# Shaping a nanobody against ribosomal silencing factor RsfS

Target, RsfS from Pseudomonadota: MKNPPILAEQQTALAKTTLDDRKAENIVAINLVGKSSMAEAMLIATGTSRTHVLSLAEYTMQALKEAGAQIHGVEGTENGEWVLIDTGDIIVHIFQEEARELYRLDRLWAVNFDEPTDDEQLDLTANL

Starting nanobody: QVQLAESGGGLVQAGGSLRLSCAASGRLISLATIGWFRQAPGKERDFVAGIQVLLDNIYYADSVKGRFTITRDNYKNTLYLQMDSLKPEDTAVYYCKGRRLVYSPGGNPDVWGQGTLVTVSS

This is the structural model for those sequences.
């Protein structure tokens, strides 16, 4: 196998290293294989300011592009409170601390490392 | 900002099938949930089926279980509703609705399509 495509595991490792090198805080990687059809992994990280969040996003996207990954979508770069990067294989979320606390992403999507709570079983008709 | 557009509605005989499409203008992963509602003449808008986008948790209204199936194409950012064994009471305007994952605090997280008419004749 001479030139394999960059795999989700490689993208995750690269994104994690980039975030760490650029001083992101509270980096969490979540395995989604068998749990999601949208991505094989999700990373969540915190930046200390709007400017830091935007910088983290830029460096992460740059590193992924240079390694041969595609950036299928980016959201939140205008505000810098919550940036989402979608490569088609992994999802990267970068928050300011206040935004991470406010939205509580892990509760909204039942993205926790143990078992979901009763709040994560919300009726779609009530929330749609 | 993601926008939704429905298609695939039309006239079909009872017992027949249709497939509705809901095309998103951006990535489906930018939505927390996406699903289908319908409104029959003179009635309130009712939930039909929906999916939690990240974790693939799918929900169906009791009236359509076993007859309707949600699927999606993540590459095309499109949600589908396969409607089988259609009955006259399924006649309605069908709407696609999404809830945005990323939005400003105090903003409106909901996005609706304009609807597509499904008519089931006896």
């Amino acid at each position: 196998m001479k030139n394999p495509p960059i795999l989700a595991e490689q993208q995750t490792a690269l994104a994690k290293t980039t975030l760490d090198d650029r001083k992101a805080e509270n980096i969490v990687a979540i395995n989604l294989v068998g749990k999601s059809s949208m991505a094989e992994a999700m990373l969540i990280a915190t930046g200390t300011s709007r400017t830091h969040v935007l910088s983290l996003a830029e460096y992460t996207m740059q590193a992924l592009k240079e390694a041969g990954a595609q950036i299928h979508g980016v959201e939140g770069t205008e505000n810098g409170e919550w940036v989402l990067i979608d490569t088609g294989d992994i999802i990267v979320h970068i928050f300011q601390e206040e935004a991470r606390e406010l939205y509580r992403l892990d509760r909204l999507w039942a993205v926790n490392f143990d078992e979901p709570t009763d709040d994560e079983q919300l009726d779609l008709t009530a929330n749609l | 900002q993601v926008q939704l557009a429905e298609s695939g509605g039309g006239l079909v005989q009872a017992g027949g099938s249709l497939r509705l499409s809901c095309a998103a203008s951006g990535r489906l992963i930018s939505l927390a949930t996406i699903g289908w509602f319908r409104q029959a003449p003179g009635k309130e808008r009712d939930f039909v089926a929906g999916i939690q986008v990240l974790l693939d948790n799918i929900y169906y209204a009791d009236s359509v279980k076993g007859r309707f199936t949600i699927t999606r194409d993540n590459y095309k950012n499109t949600l589908y509703l396969q409607m089988d064994s259609l009955k006259p009471e399924d006649t309605a305007v069908y709407y696609c609705k999404g809830r945005r994952l990323v939005y400003s605090p105090g903003g409106n997280p909901d996005v609706w399509g304009q609807g597509t008419l499904v008519t089931v004749s006896s």

The target site combines hydrophobic residues (M38, M42, W82, L84, W109), acids (E75, D86), a polar loop (S36, S37) and the C-terminal tail. Numbering is sequential along each chain, not an antibody scheme.

All structures and binding outcomes here are computed predictions, not measurements. Each round alters the reference, meaning the best design so far.

## Round 1

Q: Binder I29 in CDR1 rests against target M38, D86 and I91. Is I to S at position 29 bad news for binding?

A: No, good news: predicted binding rises sharply, and this becomes the reference. Serine hydrogen-bonds to target D86, whose carboxylate probably prefers a small polar neighbour to a hydrocarbon.

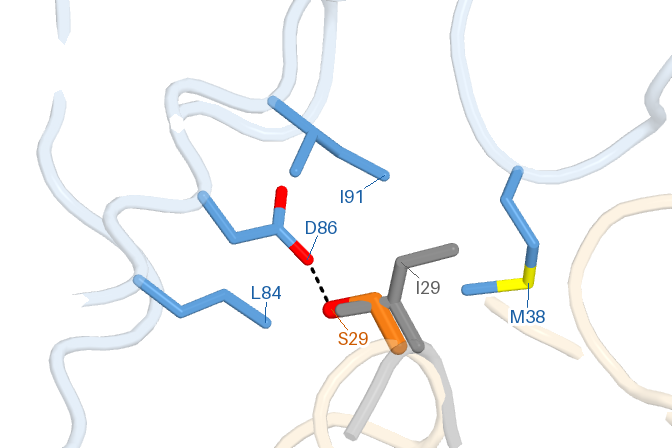
I to S at position 29, old side chain gray and new orange, with target M38, L84, D86 and I91 in blue. These views use one predicted model apiece and draw its polar contacts as dashes; the text follows the consensus of the predictions, so the two can differ.

## Round 2

Q: In CDR2, binder V53 touches target M38, L54 meets target S36, M42 and W109, and Y59 grazes target L124. Do V to T at position 53, L to Y at 54 and Y to L at 59 tighten or loosen binding?

A: They loosen it greatly, the model predicts. The pose shifts, with binder Y54 adding target M38 and I91, and binder L59 touching target Q121 and L124. Tyrosine may crowd this hydrophobic patch, though its effect is not isolated.

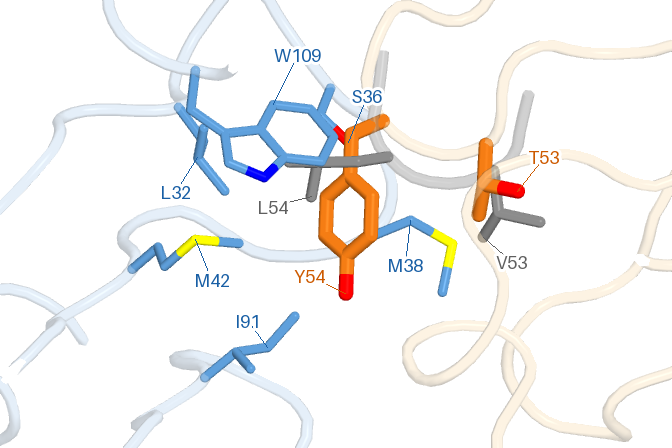
L to Y at position 54 and V to T at 53, with target M38, M42 and W109.

## Round 3

Q: Binder A32 has no steady contact, T33 touches target L124, and L55 meets target K35 and W109. Do A to P at position 32, T to S at 33 and L to I at 55 leave affinity intact?

A: No, predicted affinity drops steeply. No reliable pose emerges, so contacts cannot explain why.

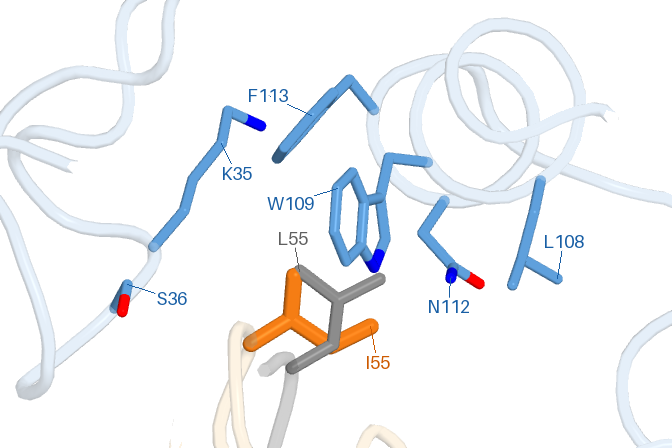
L to I at position 55, with target K35 and W109.

## Round 4

Q: Binder S30 touches target E75, S104 grazes target N79, and D110 has no steady partner. Are S to L at position 30, S to G at 104 and D to S at 110 bad news?

A: No, the predicted news is neutral, and the reference stays. Binder L30 adds target L84 in a shifted pose, but gains and losses apparently cancel.

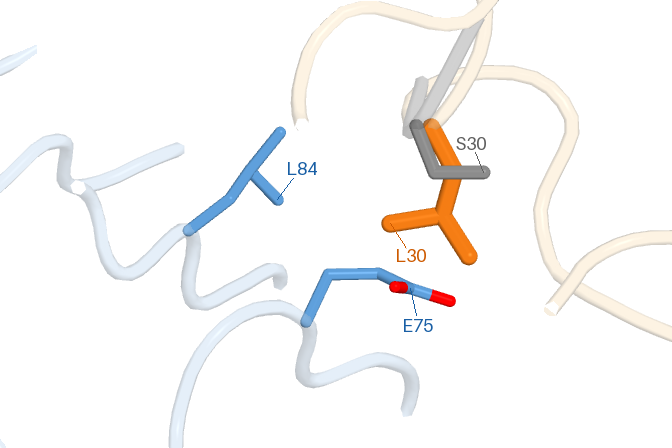
S to L at position 30, with target E75 and L84.

## Round 5

Q: In CDR3, binder V102 touches target E75 and W82, while binder Y103 and P109 lack steady contacts. With V to P at position 102, Y to F at 103 and P to L at 109, is binding tighter or looser?

A: Tighter in the model, and all three carry forward. The pose shifts: binder P102 meets target W82 and Y103, binder F103 covers target E75, G76, W82 and L84, and binder L109 stays free. Proline may brace the loop while phenylalanine buries hydrophobic surface.

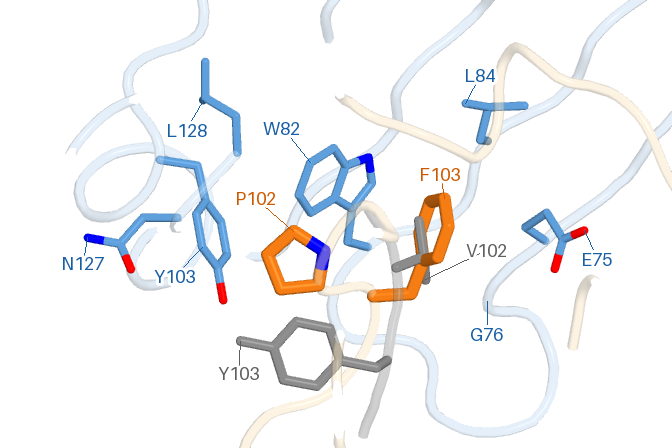
V to P at position 102 and Y to F at 103, with target E75, W82 and L84.

## Round 6

Q: Binder S104 now lies against target N79. Does S to T at position 104 leave affinity intact?

A: No, computed affinity drops. That contact disappears, and the shifted binder loses contacts with target V111 and F113. Threonine's extra methyl may fit this loop poorly.

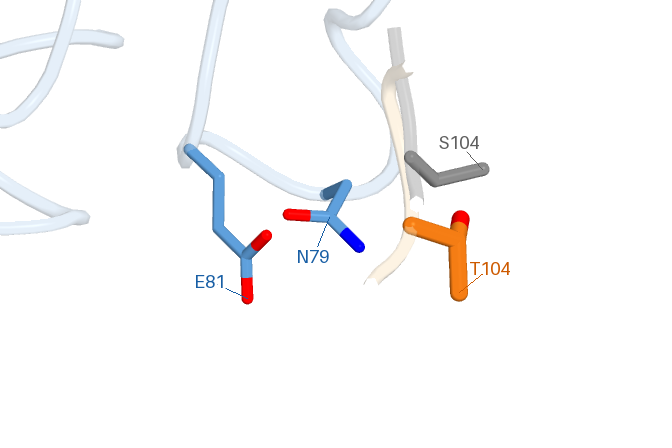
S to T at position 104, with target N79 and E81.

## Round 7

Q: Binder L55 touches target W109, F103 covers the target's W82 patch, and binder L109 is free. Are L to V at position 55, F to V at 103 and L to I at 109 bad news?

A: Yes, predicted binding suffers badly. Binder V55 keeps its partner, but V103 loses target G76 and L84. Valine's shorter reach at 103 plausibly contributes.

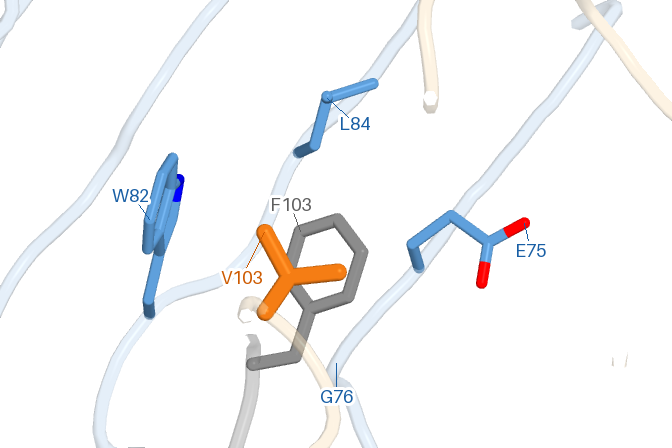
F to V at position 103, with target E75, G76, W82 and L84.

## Round 8

Q: Binder L54 touches target M42 and makes a backbone hydrogen bond to target S36. Does L to R at position 54 make binding tighter or looser?

A: Far looser, by prediction, with no dependable pose. This lone change suggests that the methionine-lined patch cannot accommodate a long, charged side chain.

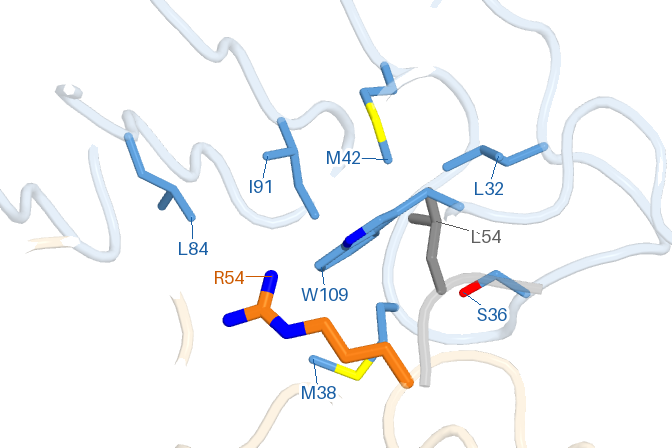
L to R at position 54, with target S36, M38 and M42.

## Round 9

Q: Binder S29 hydrogen-bonds to target D86, D56 to target S37, and L101 touches target W82. Does affinity survive S to T at position 29, D to E at 56 and L to P at 101?

A: No, predicted affinity falls steeply, and the pose is uncertain. Even conservative changes may misalign hydrogen bonds, and proline could distort CDR3.

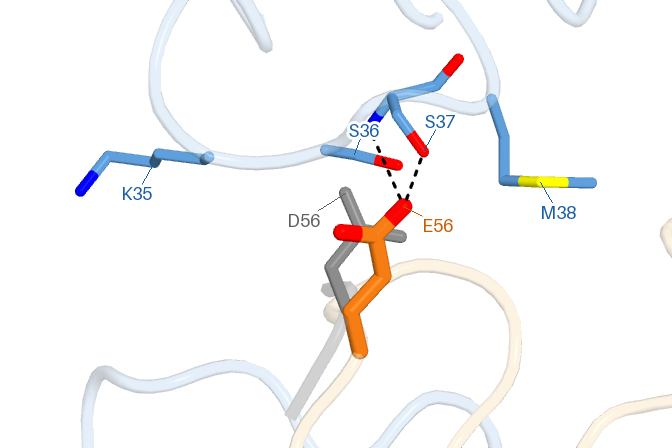
D to E at position 56, with target S36 and S37.

## Round 10

Q: Binder L101 and F103 share target W82, and binder P105 touches target E81. Are L to H at position 101, F to P at 103 and P to R at 105 bad news?

A: Yes, modelled binding suffers greatly. Binder H101 moves to target H93, while binder P103 and R105 only skim the surface. Losing hydrophobic cover over target W82 is a likely cost.

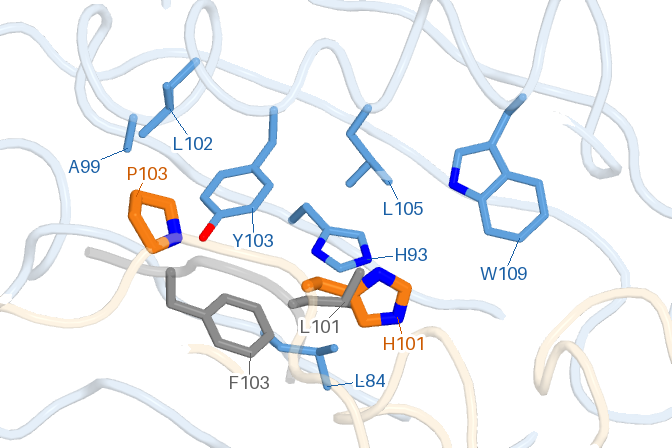
F to P at position 103 and L to H at 101, with target L84, H93 and A99, the old binder laid onto the new pose.

## Round 11

Q: Binder R27 touches target H72 and forms a salt bridge with target D86; binder S30 and T33 touch target E75 and F113, respectively. Do R to N at position 27, S to A at 30 and T to L at 33 tighten or loosen binding?

A: They are predicted to loosen it. Binder N27 hydrogen-bonds to target D86, binder A30 keeps its partner, and L33 loses contact. Giving up the charge pair may contribute.

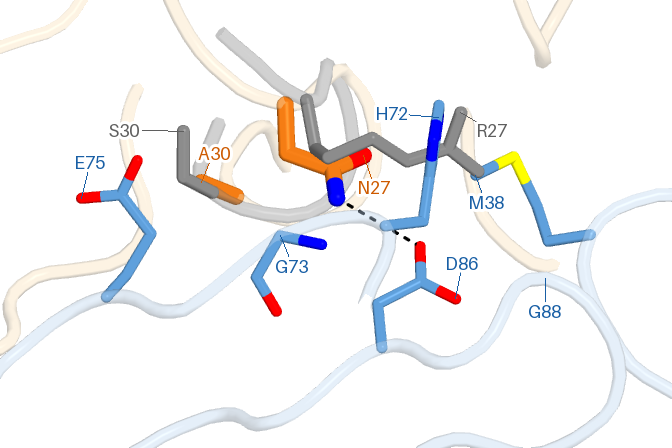
R to N at position 27 and S to A at 30, with target H72, E75 and D86.

## Round 12

Q: Binder S29 bonds to target D86, A32 is free, and R99 grazes the target's tail. Do S to I at position 29, A to N at 32 and R to H at 99 preserve affinity?

A: No, expected affinity drops sharply. Binder H99 touches target N127, and binder I29 trades its hydrogen bond for packing. That reverses round 1 and probably contributes.

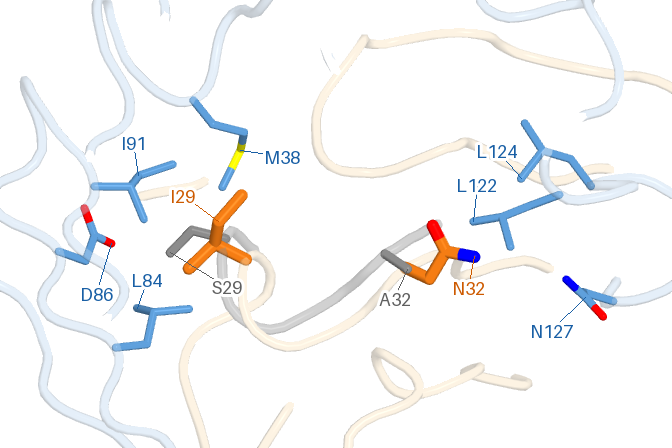
S to I at position 29 and A to N at 32, with target M38, D86 and L122.

## Round 13

Q: Binder S29 bonds to target D86, R100 is free, and P105 touches target E81. Are S to I at position 29, R to P at 100 and P to R at 105 bad news?

A: Yes, predicted binding suffers heavily, although binder R105 forms salt bridges with target E81 and E98. The lost serine bond, or strain from proline, may outweigh them.

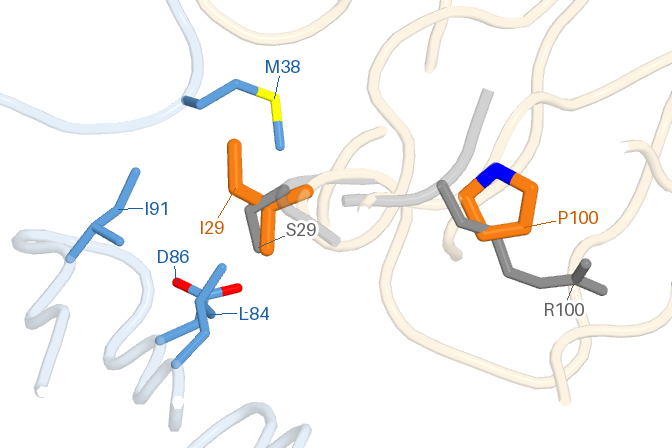
S to I at position 29 and R to P at 100, with target M38, D86 and I91.

## Round 14

Q: Binder I58 is free, Y59 touches target F113, and P105 touches target E81. With I to T at position 58, Y to F at 59 and P to R at 105, is binding tighter or looser?

A: Tighter, by prediction, making this the reference. In a shifted pose, binder F59 and framework F47 meet target L128, binder R105 lies against target L102, and binder T58 stays free. Hydrophobic packing on the tail may help, but no change is isolated.

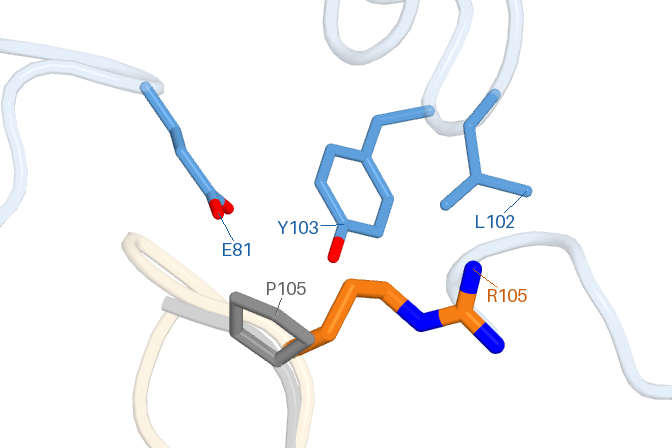
P to R at position 105, with target E81, L102 and Y103.

## Round 15

Q: Binder S29, D56 and L101 engage target D86, S37 and W82, respectively. Do S to F at position 29, D to H at 56 and L to Y at 101 leave affinity intact?

A: No, computed affinity plunges, with no trustworthy pose. Rings may be too bulky for the two hydrogen-bonding positions.

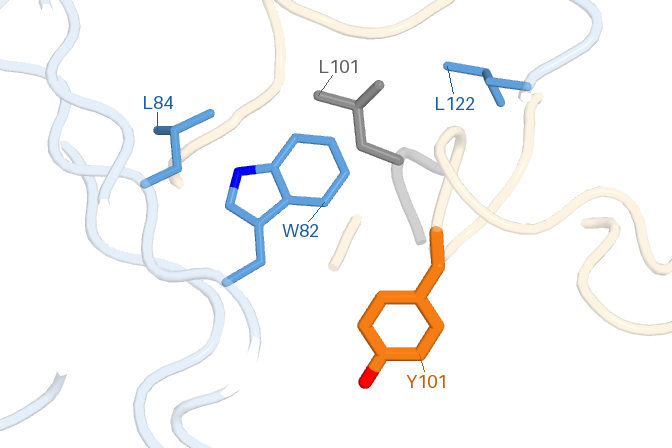
L to Y at position 101, with target W82 and L84, the variant laid onto the earlier design's pose.

## Round 16

Q: Binder T33 touches target L124 and L128, while binder L101 and F103 share target W82. Are T to S at position 33, L to F at 101 and F to P at 103 bad news?

A: Yes, predicted binding suffers severely. Binder F101 adds target H93 and L105, but binder S33 almost releases the tail and P103 loses target E75, G76 and L84. The losses probably dominate.

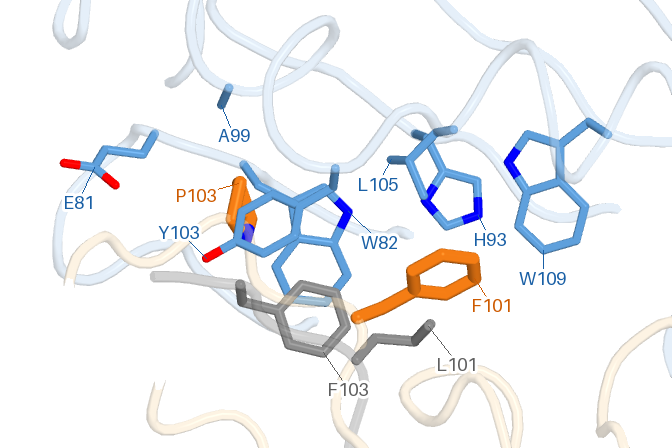
F to P at position 103 and L to F at 101, with target W82, H93 and L105.

## Round 17

Q: Binder R27 pairs with target D86, L54 touches target M42 and W109, and L101 touches target W82. Do R to Y at position 27, L to F at 54 and L to Y at 101 tighten or loosen binding?

A: They loosen modelled binding greatly. Binder Y27 bonds to the target's H72 backbone, F54 adds target M38 and I91, and Y101 bonds to target W109. Crowding and the lost salt bridge may outweigh these gains.

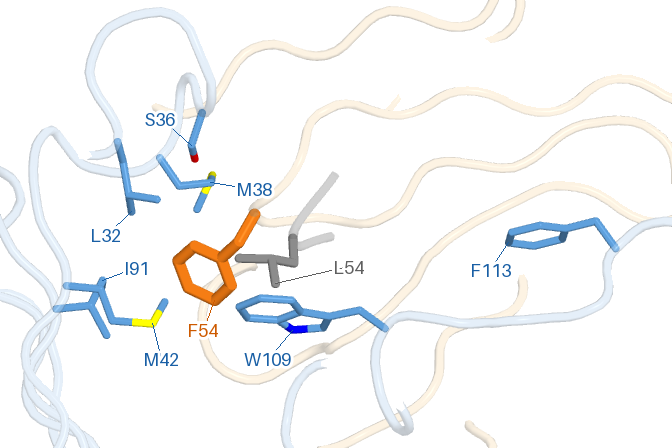
L to F at position 54, with target M38, M42, I91 and W109.

## Round 18

Q: Binder K97 in CDR3 only brushes target N127. Does K to S at position 97 leave affinity intact?

A: Yes, predicted affinity is about the same, and the reference stays. Serine makes no steady contact, suggesting the lysine adds little.

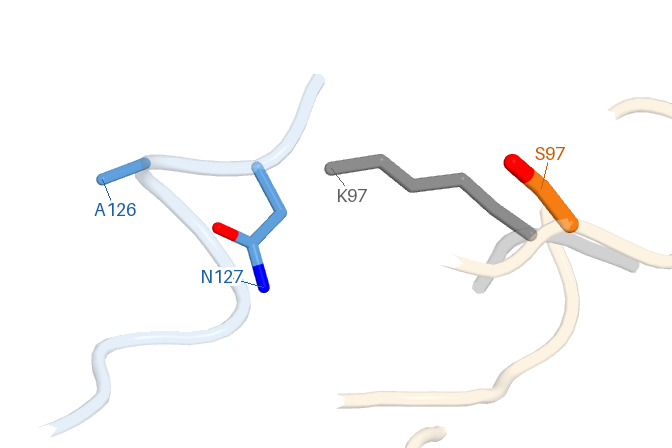
K to S at position 97, with target A126 and N127.

## What the target wants

The best design comes from round 14 and keeps the changes of rounds 1 and 5. It is predicted to bind far better than the start.

Final nanobody: QVQLAESGGGLVQAGGSLRLSCAASGRLSSLATIGWFRQAPGKERDFVAGIQVLLDNTFYADSVKGRFTITRDNYKNTLYLQMDSLKPEDTAVYYCKGRRLPFSRGGNLDVWGQGTLVTVSS

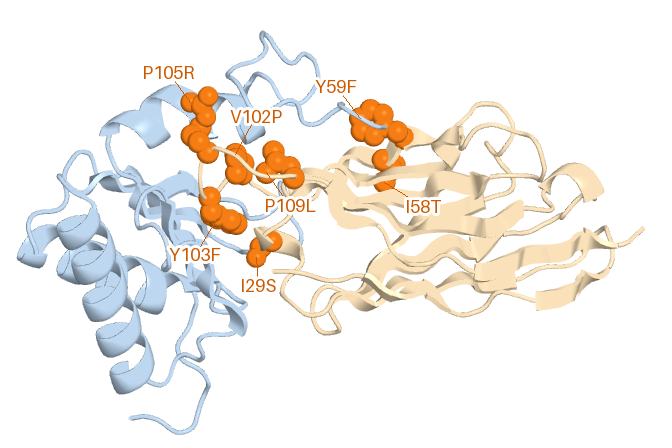
The final complex, target pale blue and binder pale orange, with side chains that differ from the start as orange spheres.

In CDR1, the predictions favor polar partners for target D86: a small hydroxyl at binder position 29 and a positive charge at 27. In CDR2, they favor leucine at 54 against target M42 and W109, and aspartate at 56 bonding to target S37, supported by binder framework residues R72 and N74.

In CDR3, they favor binder L101, P102 and F103 as a hydrophobic cluster around target W82, with serine at 104 beside target N79. Binder T33, F47 and F59 hold the target's tail.

The predictions argue against isoleucine at binder position 29, arginine at 54 and threonine at 104. Aromatics at 54 and smaller residues at 103 also fare poorly, though they appear only alongside other changes. Extra contacts alone do not ensure better predicted binding.